The target is the TetR transcriptional regulator CgmR-like C-terminal domain-containing protein from Collimonas pratensis.

Target sequence: MVVAMIDDMFEHTRSLVEQAIKMEKDVPNTILRSMVRLTADVSGRMKDFSQGLFQSAVAEEPRVIEPFSQFYGDYWAKIVEEAQDPVRALMIWTSVEGLILLDSYKPPPYTHEQRNALVELLLVEATHA

Starting antibody Fv, with heavy (HC) and light (LC) chains each numbered sequentially: VH: QVQLLESGAVLARPGTSVKISCKASGFIFTAFYLHWVKQRPGQGLEWIGGNLPYNNNQMYDPKFQGRVTITADTSTSTVFMELSSLRSEDTAVYYCARLFEVPTGYWGQGTLVTVSS VL: DIQMTQSPSSLSASVGDRVTITCKASQDISDFLSWYQQKPEKAPKSLIYYAYNLADGVPSRFSGSGSGTDYTLTISSLQPEDFATYYCLQEFDLPFTFGGGTKVEIK

In silico complex, binder last:
Amino acid sequence: MVVAMIDDMFEHTRSLVEQAIKMEKDVPNTILRSMVRLTADVSGRMKDFSQGLFQSAVAEEPRVIEPFSQFYGDYWAKIVEEAQDPVRALMIWTSVEGLILLDSYKPPPYTHEQRNALVELLLVEATHA
Amino acid sequence: QVQLLESGAVLARPGTSVKISCKASGFIFTAFYLHWVKQRPGQGLEWIGGNLPYNNNQMYDPKFQGRVTITADTSTSTVFMELSSLRSEDTAVYYCARLFEVPTGYWGQGTLVTVSS
Amino acid sequence: DIQMTQSPSSLSASVGDRVTITCKASQDISDFLSWYQQKPEKAPKSLIYYAYNLADGVPSRFSGSGSGTDYTLTISSLQPEDFATYYCLQEFDLPFTFGGGTKVEIK
């Protein structure tokens, strides 16, 4: 149940990322830029799943890793290949994941304005990574 | 504070060209698409095209078929729209906008282009 | 081109009313839809991005919903400053296309 729901969420997110990439021909770091742009949509879809995911230790449901491993495996190599600075790319990607996680808290640890400023900064960093 | 300041109103004759501008401030210019949107008097909004200034990545509505060019000058943080072979139906307000790549969308004040014979 | 059919084209409402405006896309646009507000002789103002997410400074009485081809903007309790024309925009595929607009007027 939880694995299938997470897998379905990643399939949907993959579709959004691929469409966003299609719109940005010849733009550097398009995958990373797409992930930054889509954080709010992903957070909205994952609201209940994000809480369940963190409260459910990965060790308790080992198959929870499979959708994550596949999603990251499909995109990380391409992100690293595109980036001038792969460590900066990793910083940006971990920040995207952190946003999605922290969005699920009630309340989140940041204001709406702070979140938006961070997303803008991350998009700038991804463009130049 | 984000600001998009457009150039002033233009009066043009049919068959000529117009080039209008949108100067951006308050954000890192190169990382965000800037778009142009047309609104004829009393009518709705129509997307024309956009530009990512980092690498001048351009996109257009085919309805403007070779008549529009959207470019960026990163040294002045300015995006331009040049519209050629002007027709009476090109009389409109033209907005530049930063649309929803990110949660903070912004719009210029609009530039009235009047095409009259 | 993806056609965006916005309805109603106009509506009359009173302060405090719940208002809903719909956009229907001619194909699945996967939540690549945004909403804008425009007052007479003013530039549009951004309200909602990726179907559900409020732009900065937008009051919580505005909300977006829907999926696939059918999307809705809701104003839960209409305020005097909300009388305006509202547009949706799809950003799923080129060319990007606006809905025809919905004028919200005082009853």

All structures and binding effects described here were predicted by computation, and none was measured in a laboratory.

The first trial paired HC Y54K in CDR-H2 with LC N53S in CDR-L2, and scored about level with the starting design, which remained the baseline. The lysine lay against target P28, T127 and H128 as the tyrosine had, suggesting that its long aliphatic stem could stand in for the ring. The shorter LC serine only grazed target A40, on which the asparagine had rested.

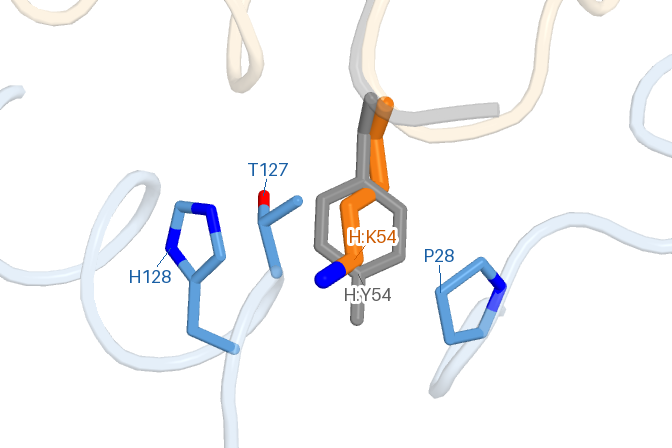
HC Y54K is shown with the old side chain in gray, the new one in orange, and target P28, T127 and H128 in blue. Dashes in these pictures mark polar contacts in a single prediction; the description keeps to bonds found in a majority of the models.

HC Y33S, in CDR-H1, was computed to be neutral and was not kept. The tyrosine had leaned on target E24, whereas the serine made no lasting contact. Elsewhere, HC F100 gained packing against target Q19 and M23, and HC E101 formed a salt bridge with target R37, which may have offset the loss.

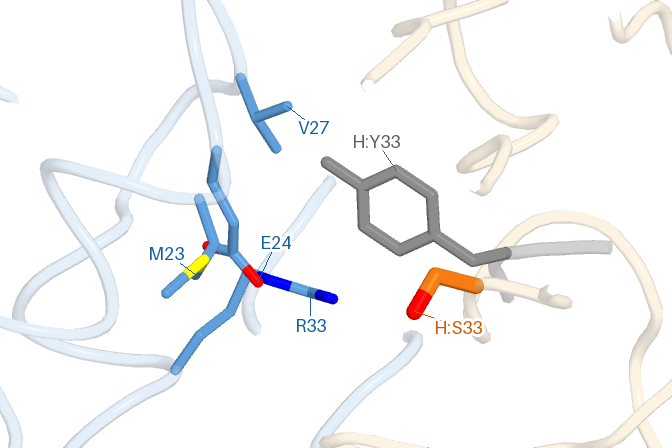
HC Y33S is shown with target M23, E24, V27 and R33.

The third trial combined HC P103H in CDR-H3 with LC S30F in CDR-L1. By the model, this design was more likely to bind, and it became the baseline. The histidine kept the proline's contact with target N116 and also reached E120, making a hydrogen bond that a proline side chain cannot offer. The LC serine had only brushed target L16, while the larger phenylalanine settled against E11 and S15. Nearby in CDR-H3, HC E101 gained a salt bridge to target R37, and HC V102 met V36 and R37. Both substitutions added contacts, so neither could be credited alone.

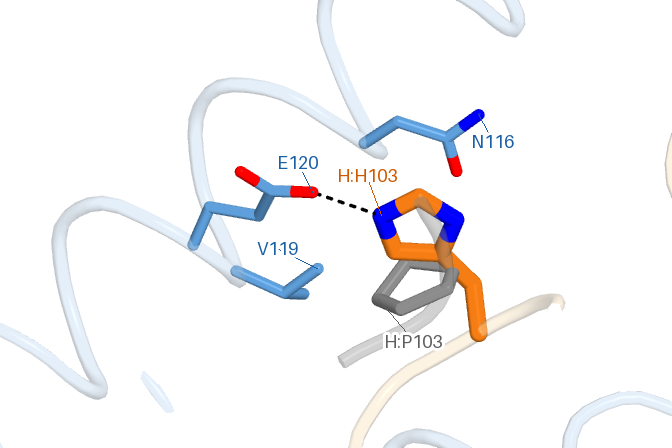
HC P103H is shown with target N116, V119 and E120.

The framework substitution LC Y49W scored about the same as the new baseline and was set aside. Both rings rested on target A40, and the larger indole found no additional partner.

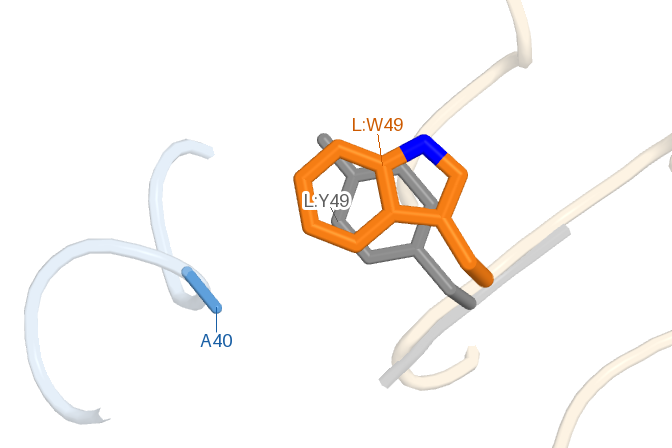
LC Y49W is shown beside target A40.

The fifth trial, HC Y33V, left the predicted likelihood of binding essentially unchanged, and the tyrosine stayed. In this baseline it touched target M23 and E24 and hydrogen-bonded to E24, all of which valine gave up, although HC N57 moved against E24. With serine and valine both tolerated, the tyrosine's contacts appeared to be replaceable.

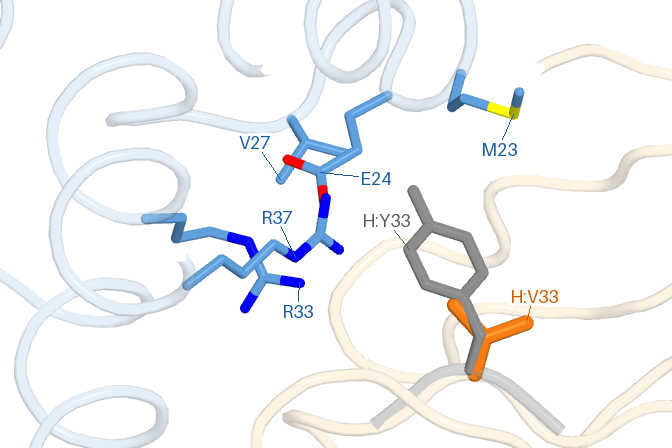
HC Y33V is shown with target M23, E24, V27, R33 and R37.

LC F96I, in CDR-L3, was computed to be neither favorable nor unfavorable, so the baseline stood. Isoleucine lost the phenylalanine's contact with target M23. Aromatic rings often pair well with methionine, but this pairing either contributed little or was balanced by changes such as a restored backbone hydrogen bond from LC F92 to target Q19.

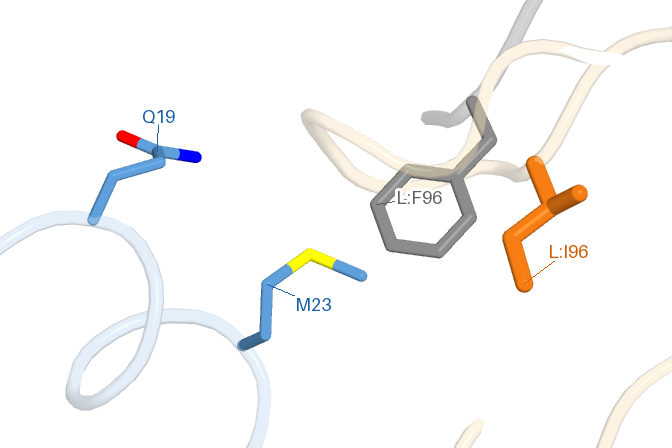
LC F96I is shown with target Q19 and M23.

Next came HC I28V in CDR-H1, which scored above the baseline and was carried forward. Valine, one carbon smaller, sat against target V124 just as isoleucine had. HC E101 gained contact with target L123, and the LC F92 backbone hydrogen bond to target Q19 returned, though that bond had also appeared in the preceding neutral trial. The smaller side chain may have let the loop sit more comfortably on the helix, but the contacts did not clearly explain the gain.

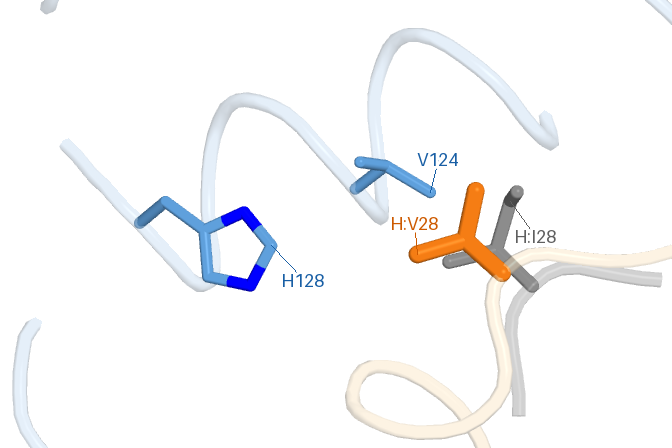
HC I28V is shown with target V124 and H128.

The eighth trial joined HC Y106W in CDR-H3 to LC D93F in CDR-L3. The model found the pair no more or less likely to bind, and neither was kept. Neither aromatic residue at HC 106 engaged the target steadily. At LC 93, the aspartate's hydrogen bond to target Q19 gave way to a glancing contact, while a new hydrogen bond from HC N57 to the backbone of target M23 may have compensated.

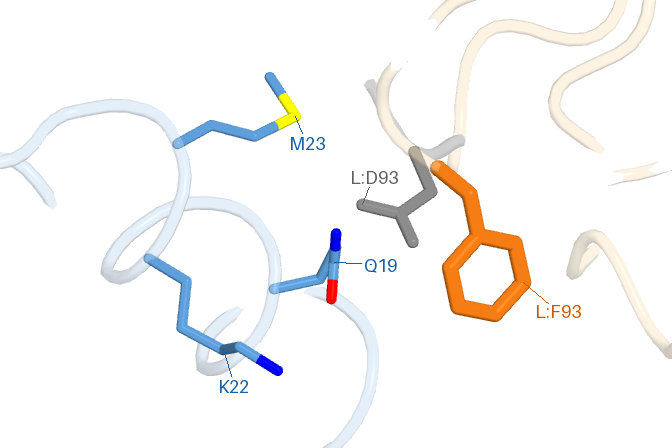
LC D93F is shown with target Q19, K22 and M23.

LC F30L scored on a par with the baseline, and phenylalanine was retained. The ring by then lay on target H12 and L16, and leucine covered both along with S15. This stretch of helix seemed to accept an aliphatic side chain as readily as an aromatic one.

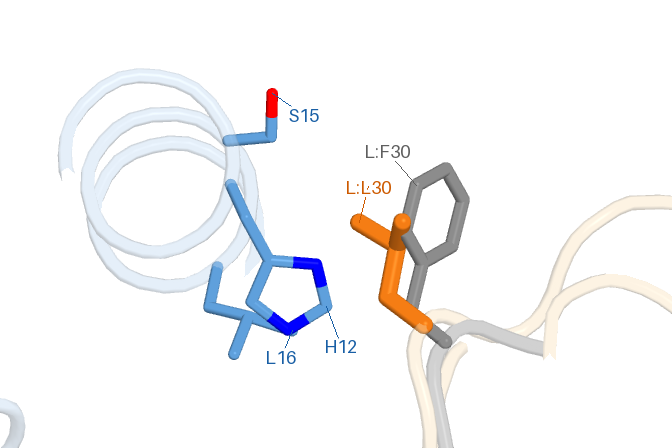
LC F30L is shown with target H12, S15 and L16.

The tenth trial combined HC A31V in CDR-H1 with HC L52K in CDR-H2. It was computed to be strongly unfavorable and was discarded. Valine kept the alanine's contacts with target V124 and T127 and added H128, but the backbone hydrogen bond to R33 disappeared, as did the bond from HC T30 to target H128. Lysine exchanged the leucine's nonpolar contact with target V27 for a salt bridge to E24, which also brought its positive charge close to R33. Crowding at HC 31 and repulsion at HC 52 were both plausible causes, and the trial could not separate them. A new salt bridge was evidently no guarantee of a better design.

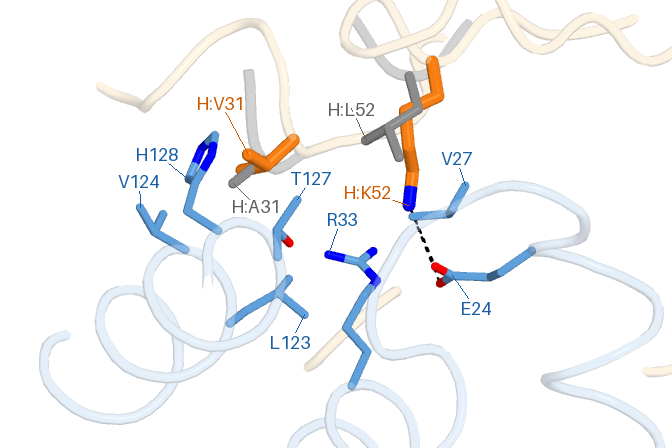
HC A31V and HC L52K are shown with target E24, V27, R33, L123, V124, T127 and H128.

With LC F32P in CDR-L1, the design was more likely to bind, by the model, and replaced the baseline. Proline touched target L16 as phenylalanine had. The backbone of LC F30 gained a hydrogen bond to target H12, while that of LC F92 lost its bond to Q19. Because proline restricts backbone motion, it may have held the loop in a shape suited to this helix.

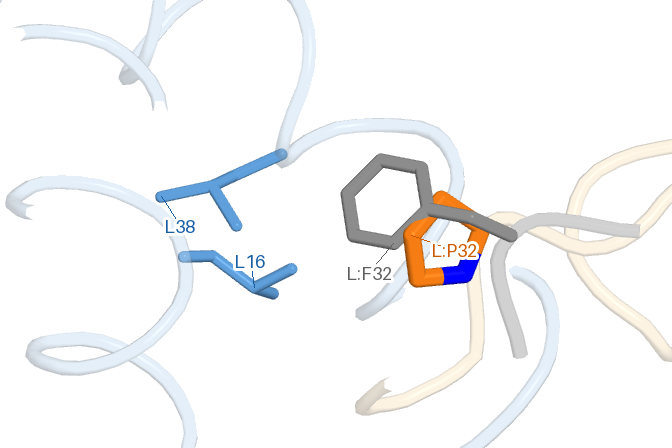
LC F32P is shown with target L16 and L38.

The twelfth trial, HC R98Y in CDR-H3 together with LC I29L in CDR-L1, scored below the baseline and was dropped. The arginine had formed a salt bridge with target E120, whereas tyrosine found no stable partner, and HC V102 also lost its packing against target R37 and V119. LC 29 went only from no regular contact to skimming target L16. The lost charge pair was therefore the likelier cause, although it was not tested alone.

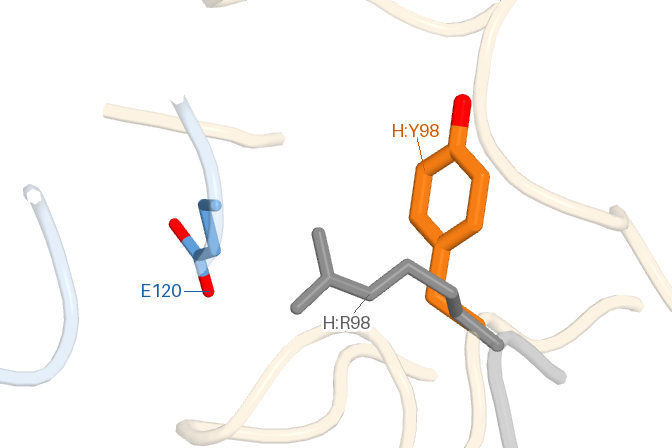
HC R98Y is shown with target E120.

HC Y54N made no appreciable computed difference and was not adopted. Asparagine kept contact with target T127 but no longer reached P28 or H128. Together with the earlier lysine variant, this suggested that the position did not depend on an aromatic ring.

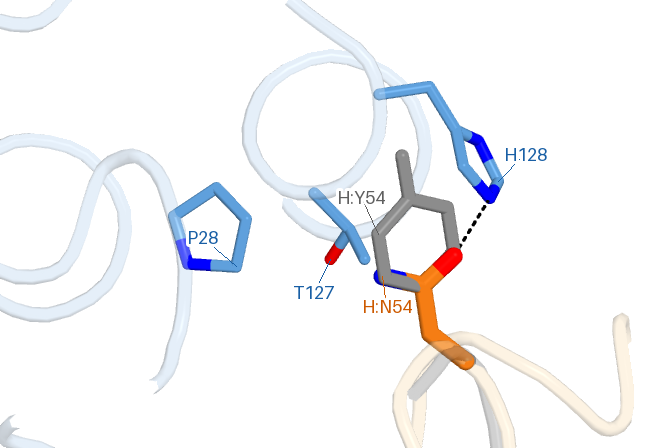
HC Y54N is shown with target P28, T127 and H128.

LC Y50R, in CDR-L2, scored about even with the baseline and was left out. The tyrosine had lain against target A40 and D41, and arginine kept only A40. No salt bridge to D41 formed, a reminder that opposite charges need suitable geometry as well as proximity.

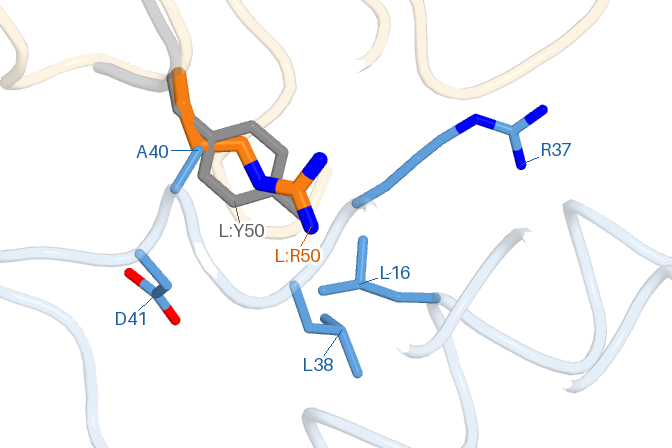
LC Y50R is shown with target L16, R37, L38, A40 and D41.

The best design carried HC I28V, HC P103H, LC S30F and LC F32P. It scored far above the starting antibody, and its interface was predicted with confidence.

Final sequence: VH: QVQLLESGAVLARPGTSVKISCKASGFVFTAFYLHWVKQRPGQGLEWIGGNLPYNNNQMYDPKFQGRVTITADTSTSTVFMELSSLRSEDTAVYYCARLFEVHTGYWGQGTLVTVSS VL: DIQMTQSPSSLSASVGDRVTITCKASQDIFDPLSWYQQKPEKAPKSLIYYAYNLADGVPSRFSGSGSGTDYTLTISSLQPEDFATYYCLQEFDLPFTFGGGTKVEIK

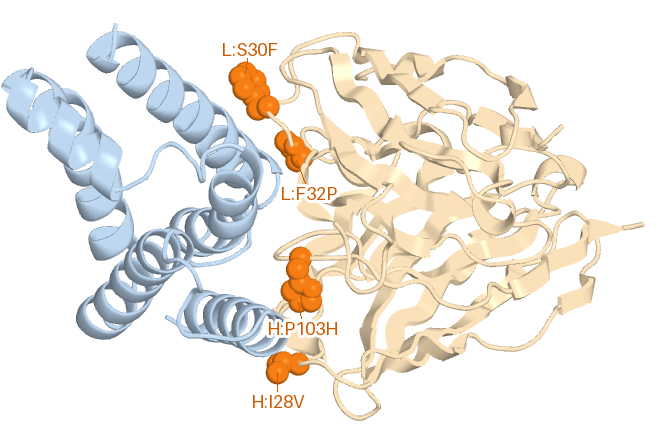
The whole final complex is shown with the target in pale blue, the antibody in pale orange, and the side chains that differ from the start as orange spheres.

Overall, the predictions favored a CDR-H3 that matched the charges on the target's helices: arginine at HC 98 and a hydrogen-bonding histidine at HC 103 for target E120, and glutamate at HC 101 for target R33 and R37. Among these polar residues, the nonpolar HC V102 packed against target V36, V119 and L123. HC 101 and 102 were never varied, so their roles rested on modelled contacts alone. Beside target V124, the preferred design had compact side chains, valine at HC 28 and alanine at HC 31, and it kept an uncharged leucine at HC 52 against target V27. Along target H12 to L16, the predictions favored proline at LC 32 and a sizeable hydrophobic residue at LC 30, where phenylalanine and leucine served about equally.

HC 33, 54 and 106 and LC 49, 50, 53, 93 and 96 tolerated the substitutions tried without any predicted gain, and larger rings that reached nothing new brought no benefit. The changes to avoid, each inferred from a paired trial, were removing the positive partner of target E120 and disturbing the surroundings of target R33 with extra bulk at HC 31 or a positive charge at HC 52.